Designing a minibinder against ribosomal protein bS18 alanine N-acetyltransferase

The target is the [ribosomal protein bS18]-alanine N-acetyltransferase of Gammaproteobacteria.

Target sequence: MRQTQLWRLLEGERLVGHGVVQIILDEAHLLNITVKPENQGRGLGLTLLEHLMSRAYAASARECFLEVRDSNTGAFKLYERYGFNEIGRRRDYYPAVGGREDAVVMACTLVD

Starting binder sequence: GPIRVEYASELTKEILERVIKRASKDDEKIKKKAKKMRFGDPPFVFNVFSRPISDKAREAFAEAFFEVLEEQ

A model of the two together, with the target as the first chain:
């Protein structure tokens, strides 16, 4: 069974972020996590990530995978802080200024 | 106010089409990429995030998602 889910991050009634997660059997795929620029630097990315992974676990996912640009150090650190580890790379995966850029593939074991 | 995470919906073809329309407004590169995007057959395949896109296109899609989510 495959399901792609859209999630809101709210502060009160104000939309401040969103996430997209795809569940395929026992795997979750974090397709997007976004916090509005003016709301960044408040730990909201980690808050959103923690909720999404908790809900993926509740939906029977036991591992989560993602891809992130090699140069996106902020996102990489967020994922490491939560518990993701680099497991591989996709060479020249993303378009970039002056050429292409690798994707870092990361994975995390989900726990309750 | 309090921080909450709430389920919005399944990402359907209709929602994705609204997002693509908004993200591609006045940008011919994004419009051209959007014309090549498609949902897969069942099980659903989410092509907009499964294909490598530029940071600028990703930002446009992110902003479009915000706009669509607020209209609900």
């Amino acid at each position: 069974m495959r399901q792609t889910q859209l999630w809101r991050l709210l502060e009160g009634e104000r939309l401040v972020g969103h996430g997209v997660v795809q569940i395929i059997l026992d795997e979750a795929h974090l397709l997007n996590i976004t916090v509005k620029p003016e709301n960044q630097g408040r730990g909201l990315g980690l808050t959103l990530l923690e909720h999404l992974m908790s809900r993926a676990y509740a939906a029977s996912a036991r591992e989560c995978f993602l891809e992130v640009r090699d140069s996106n150090t902020g996102a990489f650190k967020l994922y490491e802080r939560y518990g993701f580890n680099e497991i591989g790379r996709r060479r020249d995966y993303y378009p970039a200024v002056g050429g292409r850029e690798d994707a870092v593939v990361m994975a995390c074991t989900l726990v309750d | 106010g309090p921080i909450r995470v709430e389920y919005a919906s399944e990402l359907t073809k209709e929602i994705l089409e609204r997002v693509i329309k908004r993200a591609s407004k006045d940008d011919e590169k994004i419009k051209k990429k959007a014309k090549k995007m498609r949902f897969g057959d069942p099980p659903f395949v989410f092509n907009v995030f499964s294909r490598p896109i530029s940071d600028k296109a990703r930002e446009a899609f992110a902003e479009a998602f915000f706009e669509v989510l607020e209209e609900q």

Every structure and binding outcome described here comes from computation, not experiment.

1. The first design carries Phe49→Leu + Ser54→Ala. In the starting binder, which serves as the parent, helical Phe49 lies against target Val20, Leu31 and Asn32, while loop residue Ser54 grazes target Arg69 and Pro95. Predicted binding is essentially unchanged, and the parent stays. Leu49 only brushes target Asn32, but binder Pro43 now reaches target Leu31, perhaps compensating for the missing ring.

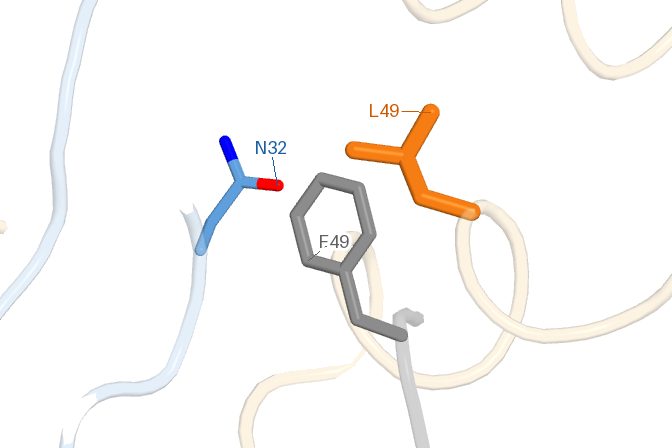
Phe49→Leu near target Asn32, with the old binder overlaid on the new pose; close-ups show old side chains in gray, new ones in orange and target residues in blue. In every panel, a dashed line is a polar contact in that particular model; some don't hold up in repeat predictions, and the text doesn't count them.

2. Ile3→Leu + Ala8→Ile + Phe66→Tyr alters the binder's first strand and last helix. Ile3 touches target Glu11 and Leu44, Ala8 pairs with the backbone of target Leu6, and Phe66 covers target Leu15 through His18, Thr34 and Lys36. Predicted binding is weaker, so the design is dropped. Most contacts survive, Ile8 adds target Trp7, and Tyr66 hydrogen-bonds to the target Lys36 backbone. These contacts do not explain the decline.

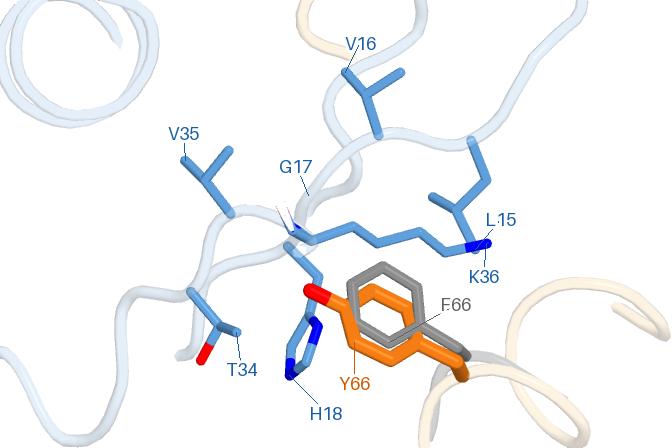
Phe66→Tyr beside target Leu15, His18, Thr34 and Lys36.

3. Next comes Glu6→Met + Ser9→Pro + Leu11→Val. Binder Glu6, Ser9 and Leu11 make backbone hydrogen bonds with target Arg8, Leu6 and Thr4, respectively, and Glu6 also forms a salt bridge with Arg8. The combination is predicted to destabilize the complex severely and is discarded. No reliable binding arrangement emerges. Proline lacks the amide hydrogen used in strand pairing, and methionine cannot form a salt bridge, so either could contribute.

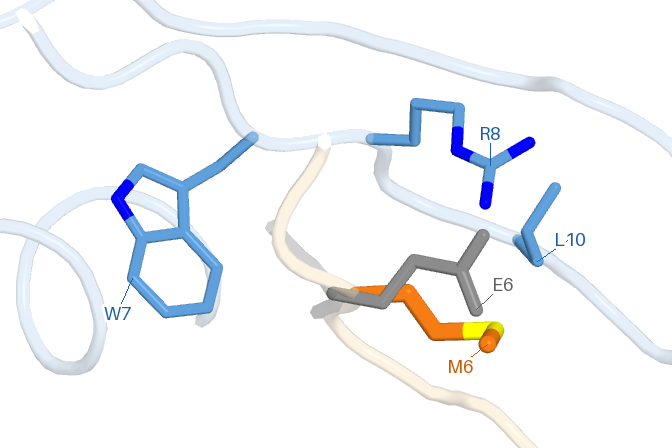
Glu6→Met with target Trp7, Arg8 and Leu10.

4. In Arg4→Lys + Tyr7→Arg + Phe65→Ala, the original Arg4 pairs with target Leu10 and reaches Gly12 and Glu13. Tyr7 rests on target Gln5 and Trp7, and Phe65 on target Leu6 and His18. Predicted binding is much weaker, leaving the parent in place. The model cannot position this binder with confidence, possibly because both aromatic packing surfaces disappear together.

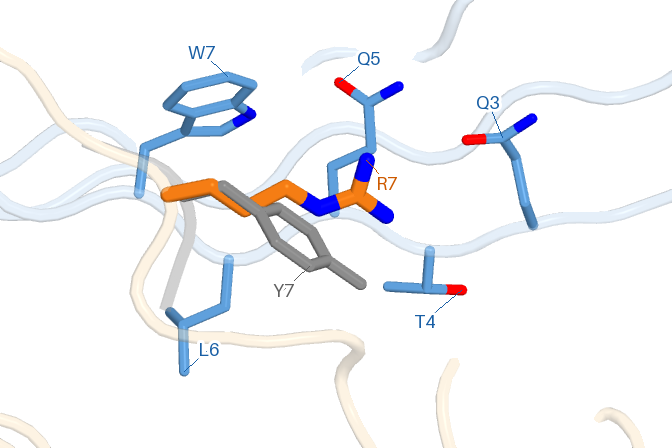
Tyr7→Arg beside target residues Gln3 through Trp7.

5. Val5→Tyr + Tyr7→Arg replaces strand residues that contact target Leu48 and His51 (Val5) and target Gln5 and Trp7 (Tyr7). Again predicted binding is far weaker, and the design is set aside. Its placement is uncertain. Tyrosine may be too bulky against the target helix, although the recurring Arg7 is equally suspect.

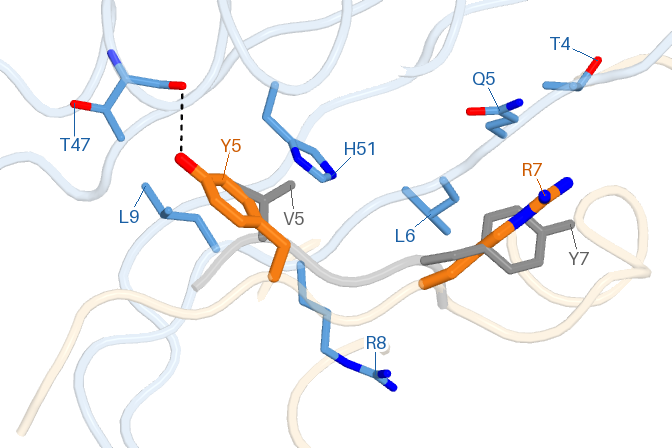
Val5→Tyr + Tyr7→Arg near target Gln5, Leu9, Thr47 and His51.

6. Ile15→Leu + Leu16→Phe + Ser54→Asp involves peripheral positions. Ile15 skims target Leu6, Leu16 has no persistent partner, and Ser54 lies at the edge of target Arg69 and Pro95. Predicted binding stays about level, and the parent is retained. Leu15 remains marginal and the other new residues make no lasting contact, which probably explains the tolerance.

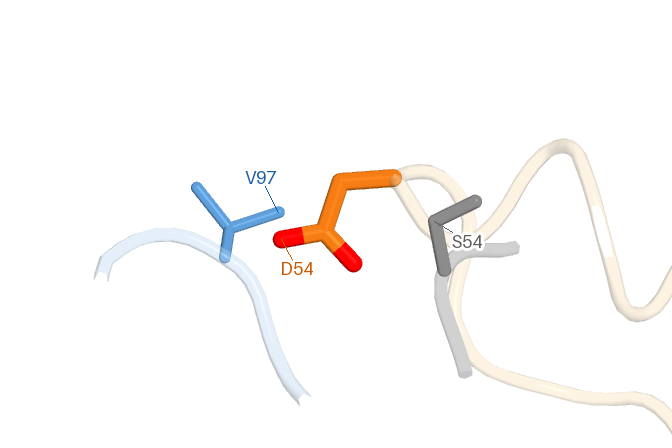
Ser54→Asp near target Val97, with the old binder overlaid on the new pose.

7. Phe44→Val + Phe46→Met + Phe66→Asn exchanges three helical phenylalanines. The first two only graze target Arg2 and Leu31, respectively, while Phe66 spreads across the patch around target His18. The design is predicted to stabilize the complex and becomes the parent. Asn66 hydrogen-bonds to target His18 and still touches Leu15 and Lys36, whereas Val44 and Met46 make little contact. Binder Leu11 and Ile15 also settle against target Leu6. An amide may suit this partly polar patch, but its contribution is not isolated.

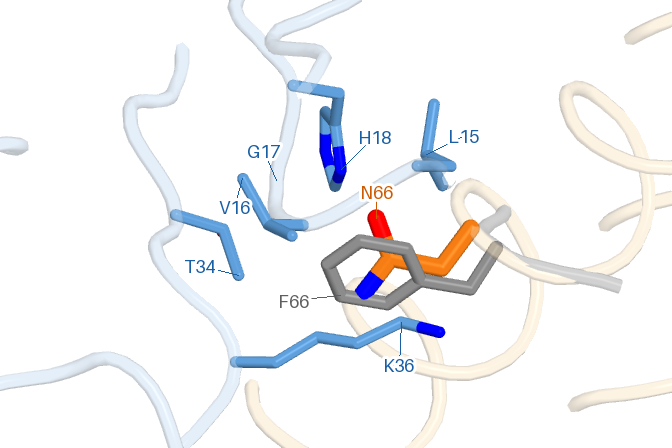
Phe66→Asn with target Leu15, His18, Thr34 and Lys36.

8. Pro2→Ile + Pro52→Asn changes two loop prolines. Pro2 bonds through its backbone to target Gly12, and Pro52 sits against target Tyr93 and Tyr94. Predicted binding is much the same, so neither substitution is kept. Ile2 preserves the backbone bond. Asn52 trades ring packing for a hydrogen bond to target Arg100, while binder Arg51 takes up Tyr93, apparently an even exchange.

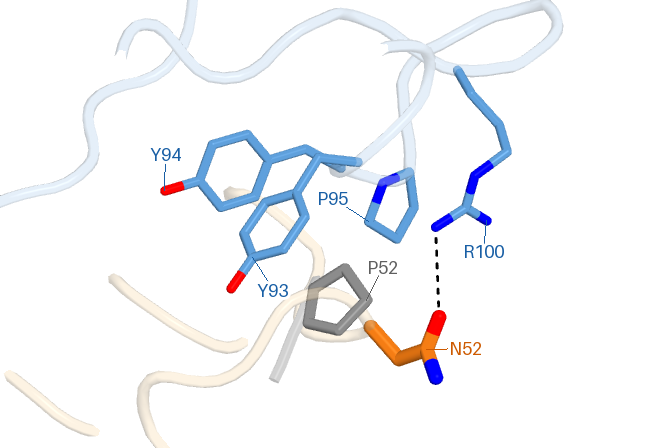
Pro52→Asn near target Tyr93, Tyr94 and Arg100.

9. Phe49→Ile + Ala62→Asn + Asn66→Phe acts on the helices facing the target sheet. Phe49 contacts target Val20, Leu31 and Asn32, Ala62 touches target Thr34, and Asn66 bonds to target His18. With predicted binding about equal, the parent stands. Asn62 adds hydrogen bonds to target Asn32 and Thr34, Ile49 retains only Leu31, and Phe66 regains broad packing without the His18 bond. Gains and losses may cancel.

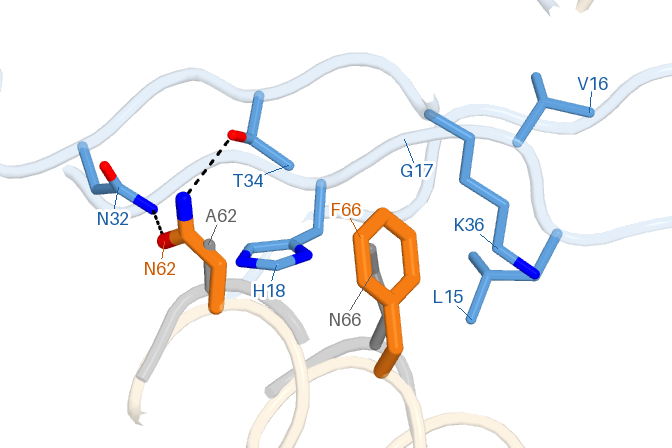
Asn66→Phe + Ala62→Asn beside target His18, Asn32, Thr34 and Lys36.

10. Arg4→Pro + Glu6→Ile + Phe49→Ser replaces the strand partners of target Leu10 and Arg8, together with the ring lying on target Leu31. The substitutions are predicted to destabilize the complex greatly and are rejected. No dependable docked structure results. Proline probably interrupts strand pairing, while the other substitutions remove a charge pair and nonpolar surface.

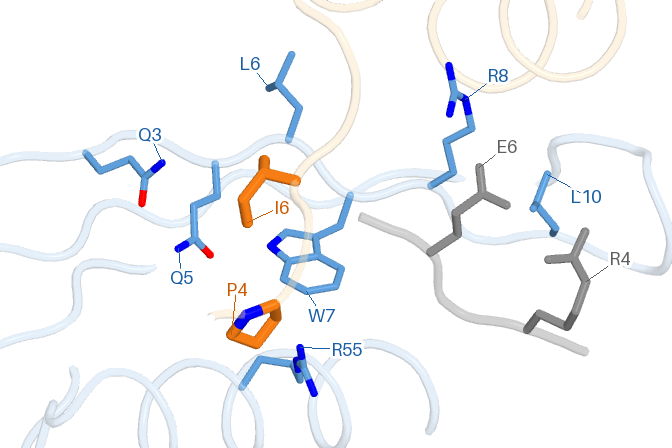
Arg4→Pro + Glu6→Ile near target Arg8 and Leu10, with the variant overlaid on the parent's pose.

11. In Glu10→Tyr + Ile15→Val, the outgoing Glu10 contacts target Gln3 and Ile15 contacts target Leu6. Predicted binding hardly moves, and the parent continues. Tyr10 hydrogen-bonds to target Gln3 and reaches Gln5, but the shorter Val15 nearly loses Leu6, plausibly offsetting that gain.

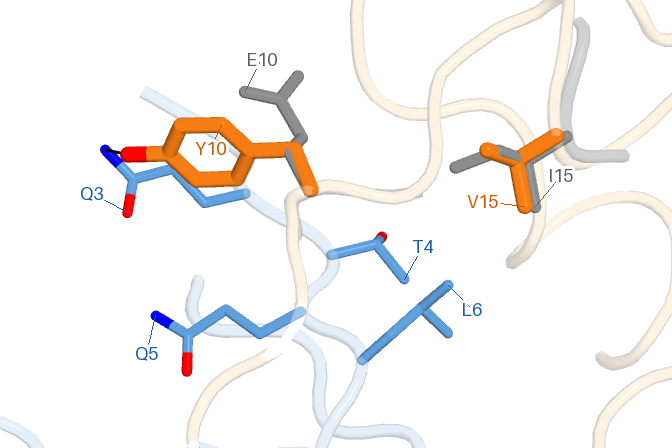
Glu10→Tyr + Ile15→Val with target Gln3, Gln5 and Leu6.

12. Glu6→Asp + Ala8→Gln + Asn66→Ser alters the salt bridge to target Arg8, the small residue against target Leu6 and Arg8, and the hydrogen bond to target His18. Predicted binding is weaker, and the design is abandoned. Asp6 keeps the salt bridge and Gln8 adds a hydrogen bond to target Arg8, but Ser66 scarcely reaches its neighbors. Binder Leu11 and Ile15 also lose their packing against target Leu6. These losses may outweigh the added bond.

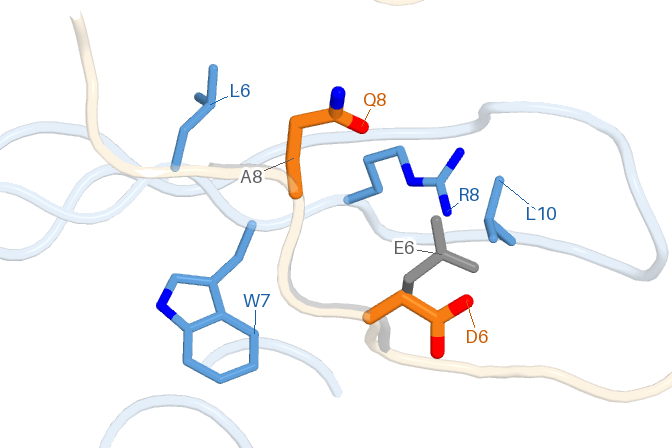
Ala8→Gln + Glu6→Asp beside target Leu6, Arg8 and Leu10.

13. Gly1→Leu + Arg4→Trp + Glu10→Trp adds bulk along the binder's first segment. Gly1 brushes target Glu11 and Gly12, Arg4 engages target Leu10, Gly12 and Glu13, and Glu10 touches target Gln3. Predicted binding becomes much weaker, so the parent remains. The complex is too uncertain for contacts to be read. Since position 10 has tolerated tyrosine, replacing Arg4 is a plausible but unproven cause.

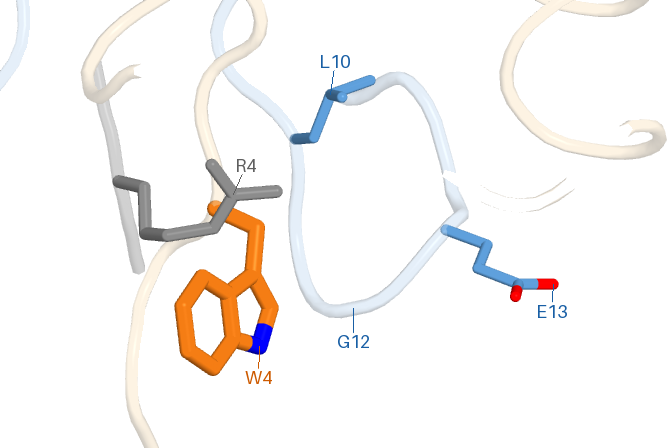
Arg4→Trp with target Leu10, Gly12 and Glu13.

14. Ser9→Gly + Ile53→Asp changes residues that hydrogen-bond through their backbones, Ser9 to target Leu6 and Ile53 to target Arg69. There is no appreciable change in predicted binding, and the design is not adopted. Gly9 maintains the pairing, suggesting that the serine side chain is dispensable. Asp53 loses its bond and just grazes target Pro95, with little apparent cost.

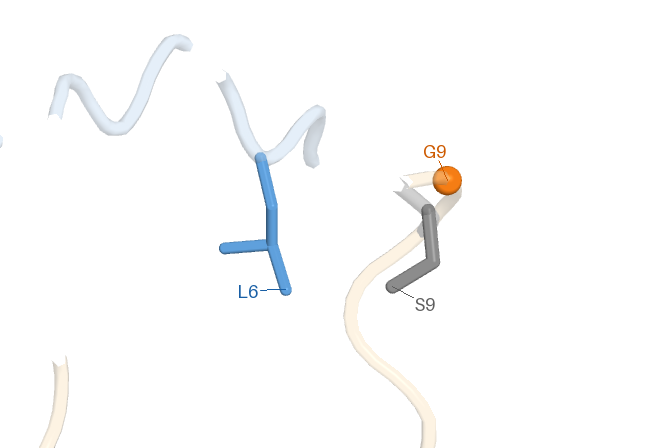
Ser9→Gly opposite target Leu6.

15. Ile3→Val + Pro43→Ala + Gln72→Leu spans the binder. Ile3 lies on target Glu11 and Leu44, helical Pro43 touches target Arg2, and terminal Gln72 skims target Arg8. Predicted binding is much stronger, making this the new parent. Val3 keeps the same partners and Leu72 remains marginal. Ala43 now contacts target Leu31, binder Met46 packs against target Val20 and Leu31, and binder Asp41 forms a salt bridge with target Arg2, although binder Arg4 loses its own to Glu13. Removing proline may let the helix seat better, but the three substitutions share the credit.

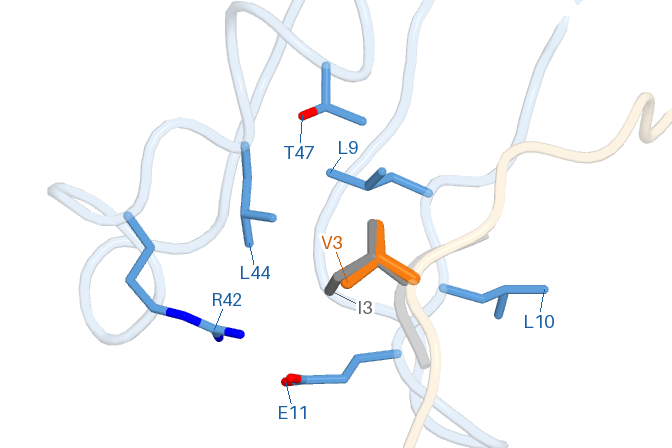
Ile3→Val near target Glu11, Leu44 and Thr47.

16. Val5→Ile + Phe65→Tyr + Leu72→Ala follows. Val5 contacts target Trp7, Leu48 and His51, Phe65 lies on target Leu6 and His18, and Leu72 brushes target Leu6 and Arg8. The design is predicted to destabilize the complex and is not kept. Ile5 additionally reaches target Leu9 and Thr47, and Tyr65 holds its partners. However, the binder's Asp41 salt bridge and its Ala43 contact disappear, and Met46 leaves target Val20. Extra bulk may shift the binder on its site.

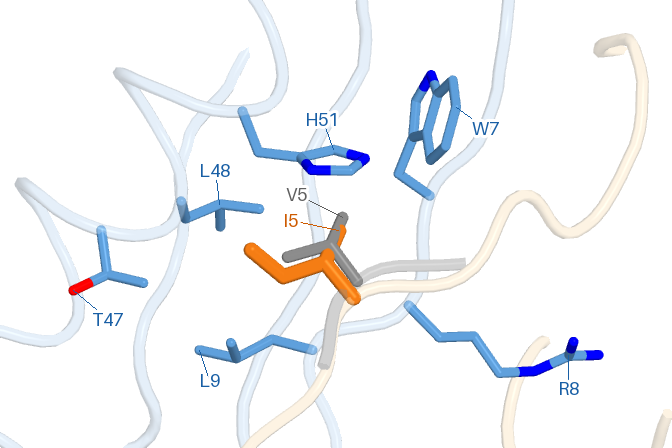
Val5→Ile among target Trp7, Leu9, Thr47, Leu48 and His51.

17. In Tyr7→Arg + Ile15→Tyr + Arg51→Leu, Tyr7 starts against target Gln5 and Trp7, and Ile15 barely meets target Leu6. Loop residue Arg51 hydrogen-bonds to target Leu31, Glu67, Arg69 and Tyr94. Predicted binding is far weaker, and the parent is unchanged. Arg7 keeps the old partners and Tyr15 packs against target Leu6, but Leu51 merely grazes target Pro95. The lost polar network is a likely cause, though Arg7 has also accompanied large declines before.

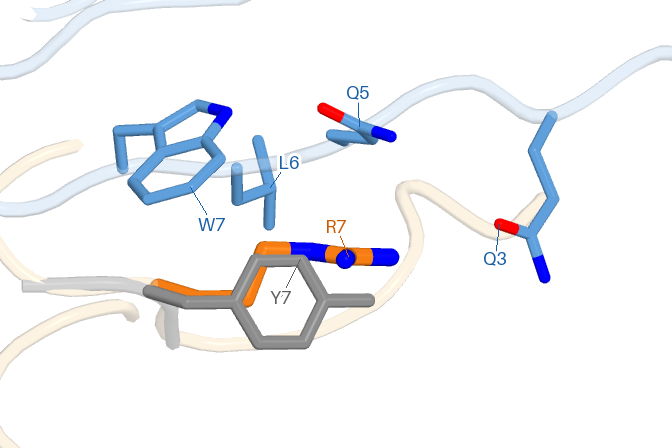
Tyr7→Arg with target Gln5 and Trp7.

18. Asn47→Arg + Ala62→Asn lengthens two helical side chains. Asn47 touches target Tyr93, and Ala62 lightly contacts target His18 and Thr34. The pair is predicted to stabilize the complex and is carried forward. Arg47 forms a salt bridge with target Glu67, hydrogen-bonds to His29 and lies along Leu31. Asn62 hydrogen-bonds to target Asn32 and Thr34. Both appear to complement polar groups on the sheet, although Asn62 brought no net gain with different companions in design 9.

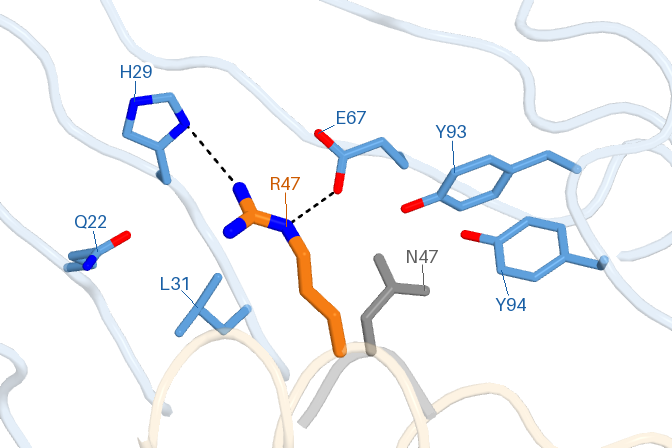
Asn47→Arg near target His29, Leu31, Glu67 and Tyr93.

Design 18 is the best overall, with a confidently modelled interface and much stronger predicted binding than the starting binder. It carries Ile3→Val + Pro43→Ala + Phe44→Val + Phe46→Met + Asn47→Arg + Ala62→Asn + Phe66→Asn + Gln72→Leu.

Final binder sequence: GPVRVEYASELTKEILERVIKRASKDDEKIKKKAKKMRFGDPAVVMRVFSRPISDKAREAFNEAFNEVLEEL

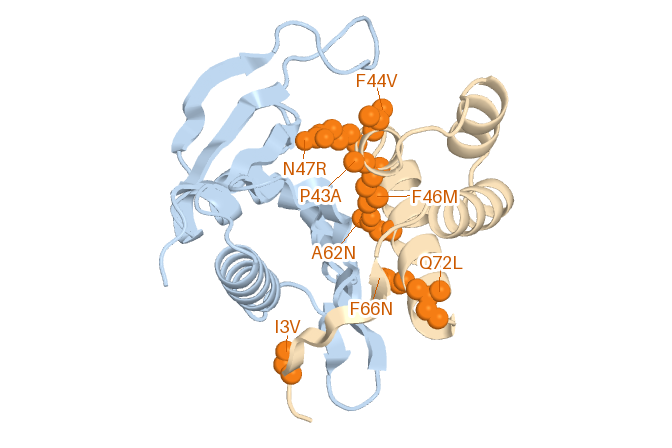
The final complex, with the target in pale blue, the binder in pale orange and side chains that differ from the start as orange spheres.

The predictions favor a binder whose residues 2 to 11 pair with the target backbone from Thr4 to Gly12. Along this strand they favor compact Val3 and Val5 against the target helix, Arg4 over target Leu10, Glu6 opposite target Arg8, aromatic Tyr7 on target Trp7, and a small Ala8.

Across the target sheet, the favored binder places nonpolar Met46 on Val20 and Leu31, and Phe65 on Leu6 and His18. Its polar side chains meet specific target partners: Asp41 with Arg2, Arg47 with Glu67, Arg51 with the Leu31 and Glu67 backbones, Asn62 with Asn32 and Thr34, and Asn66 with His18.

The predictions disfavor proline at binder positions 4 and 9, larger residues at 5 and 8, arginine at 7, and loss of Arg4, Glu6 or Arg51. Each preference is inferred from combined substitutions, so none is established individually.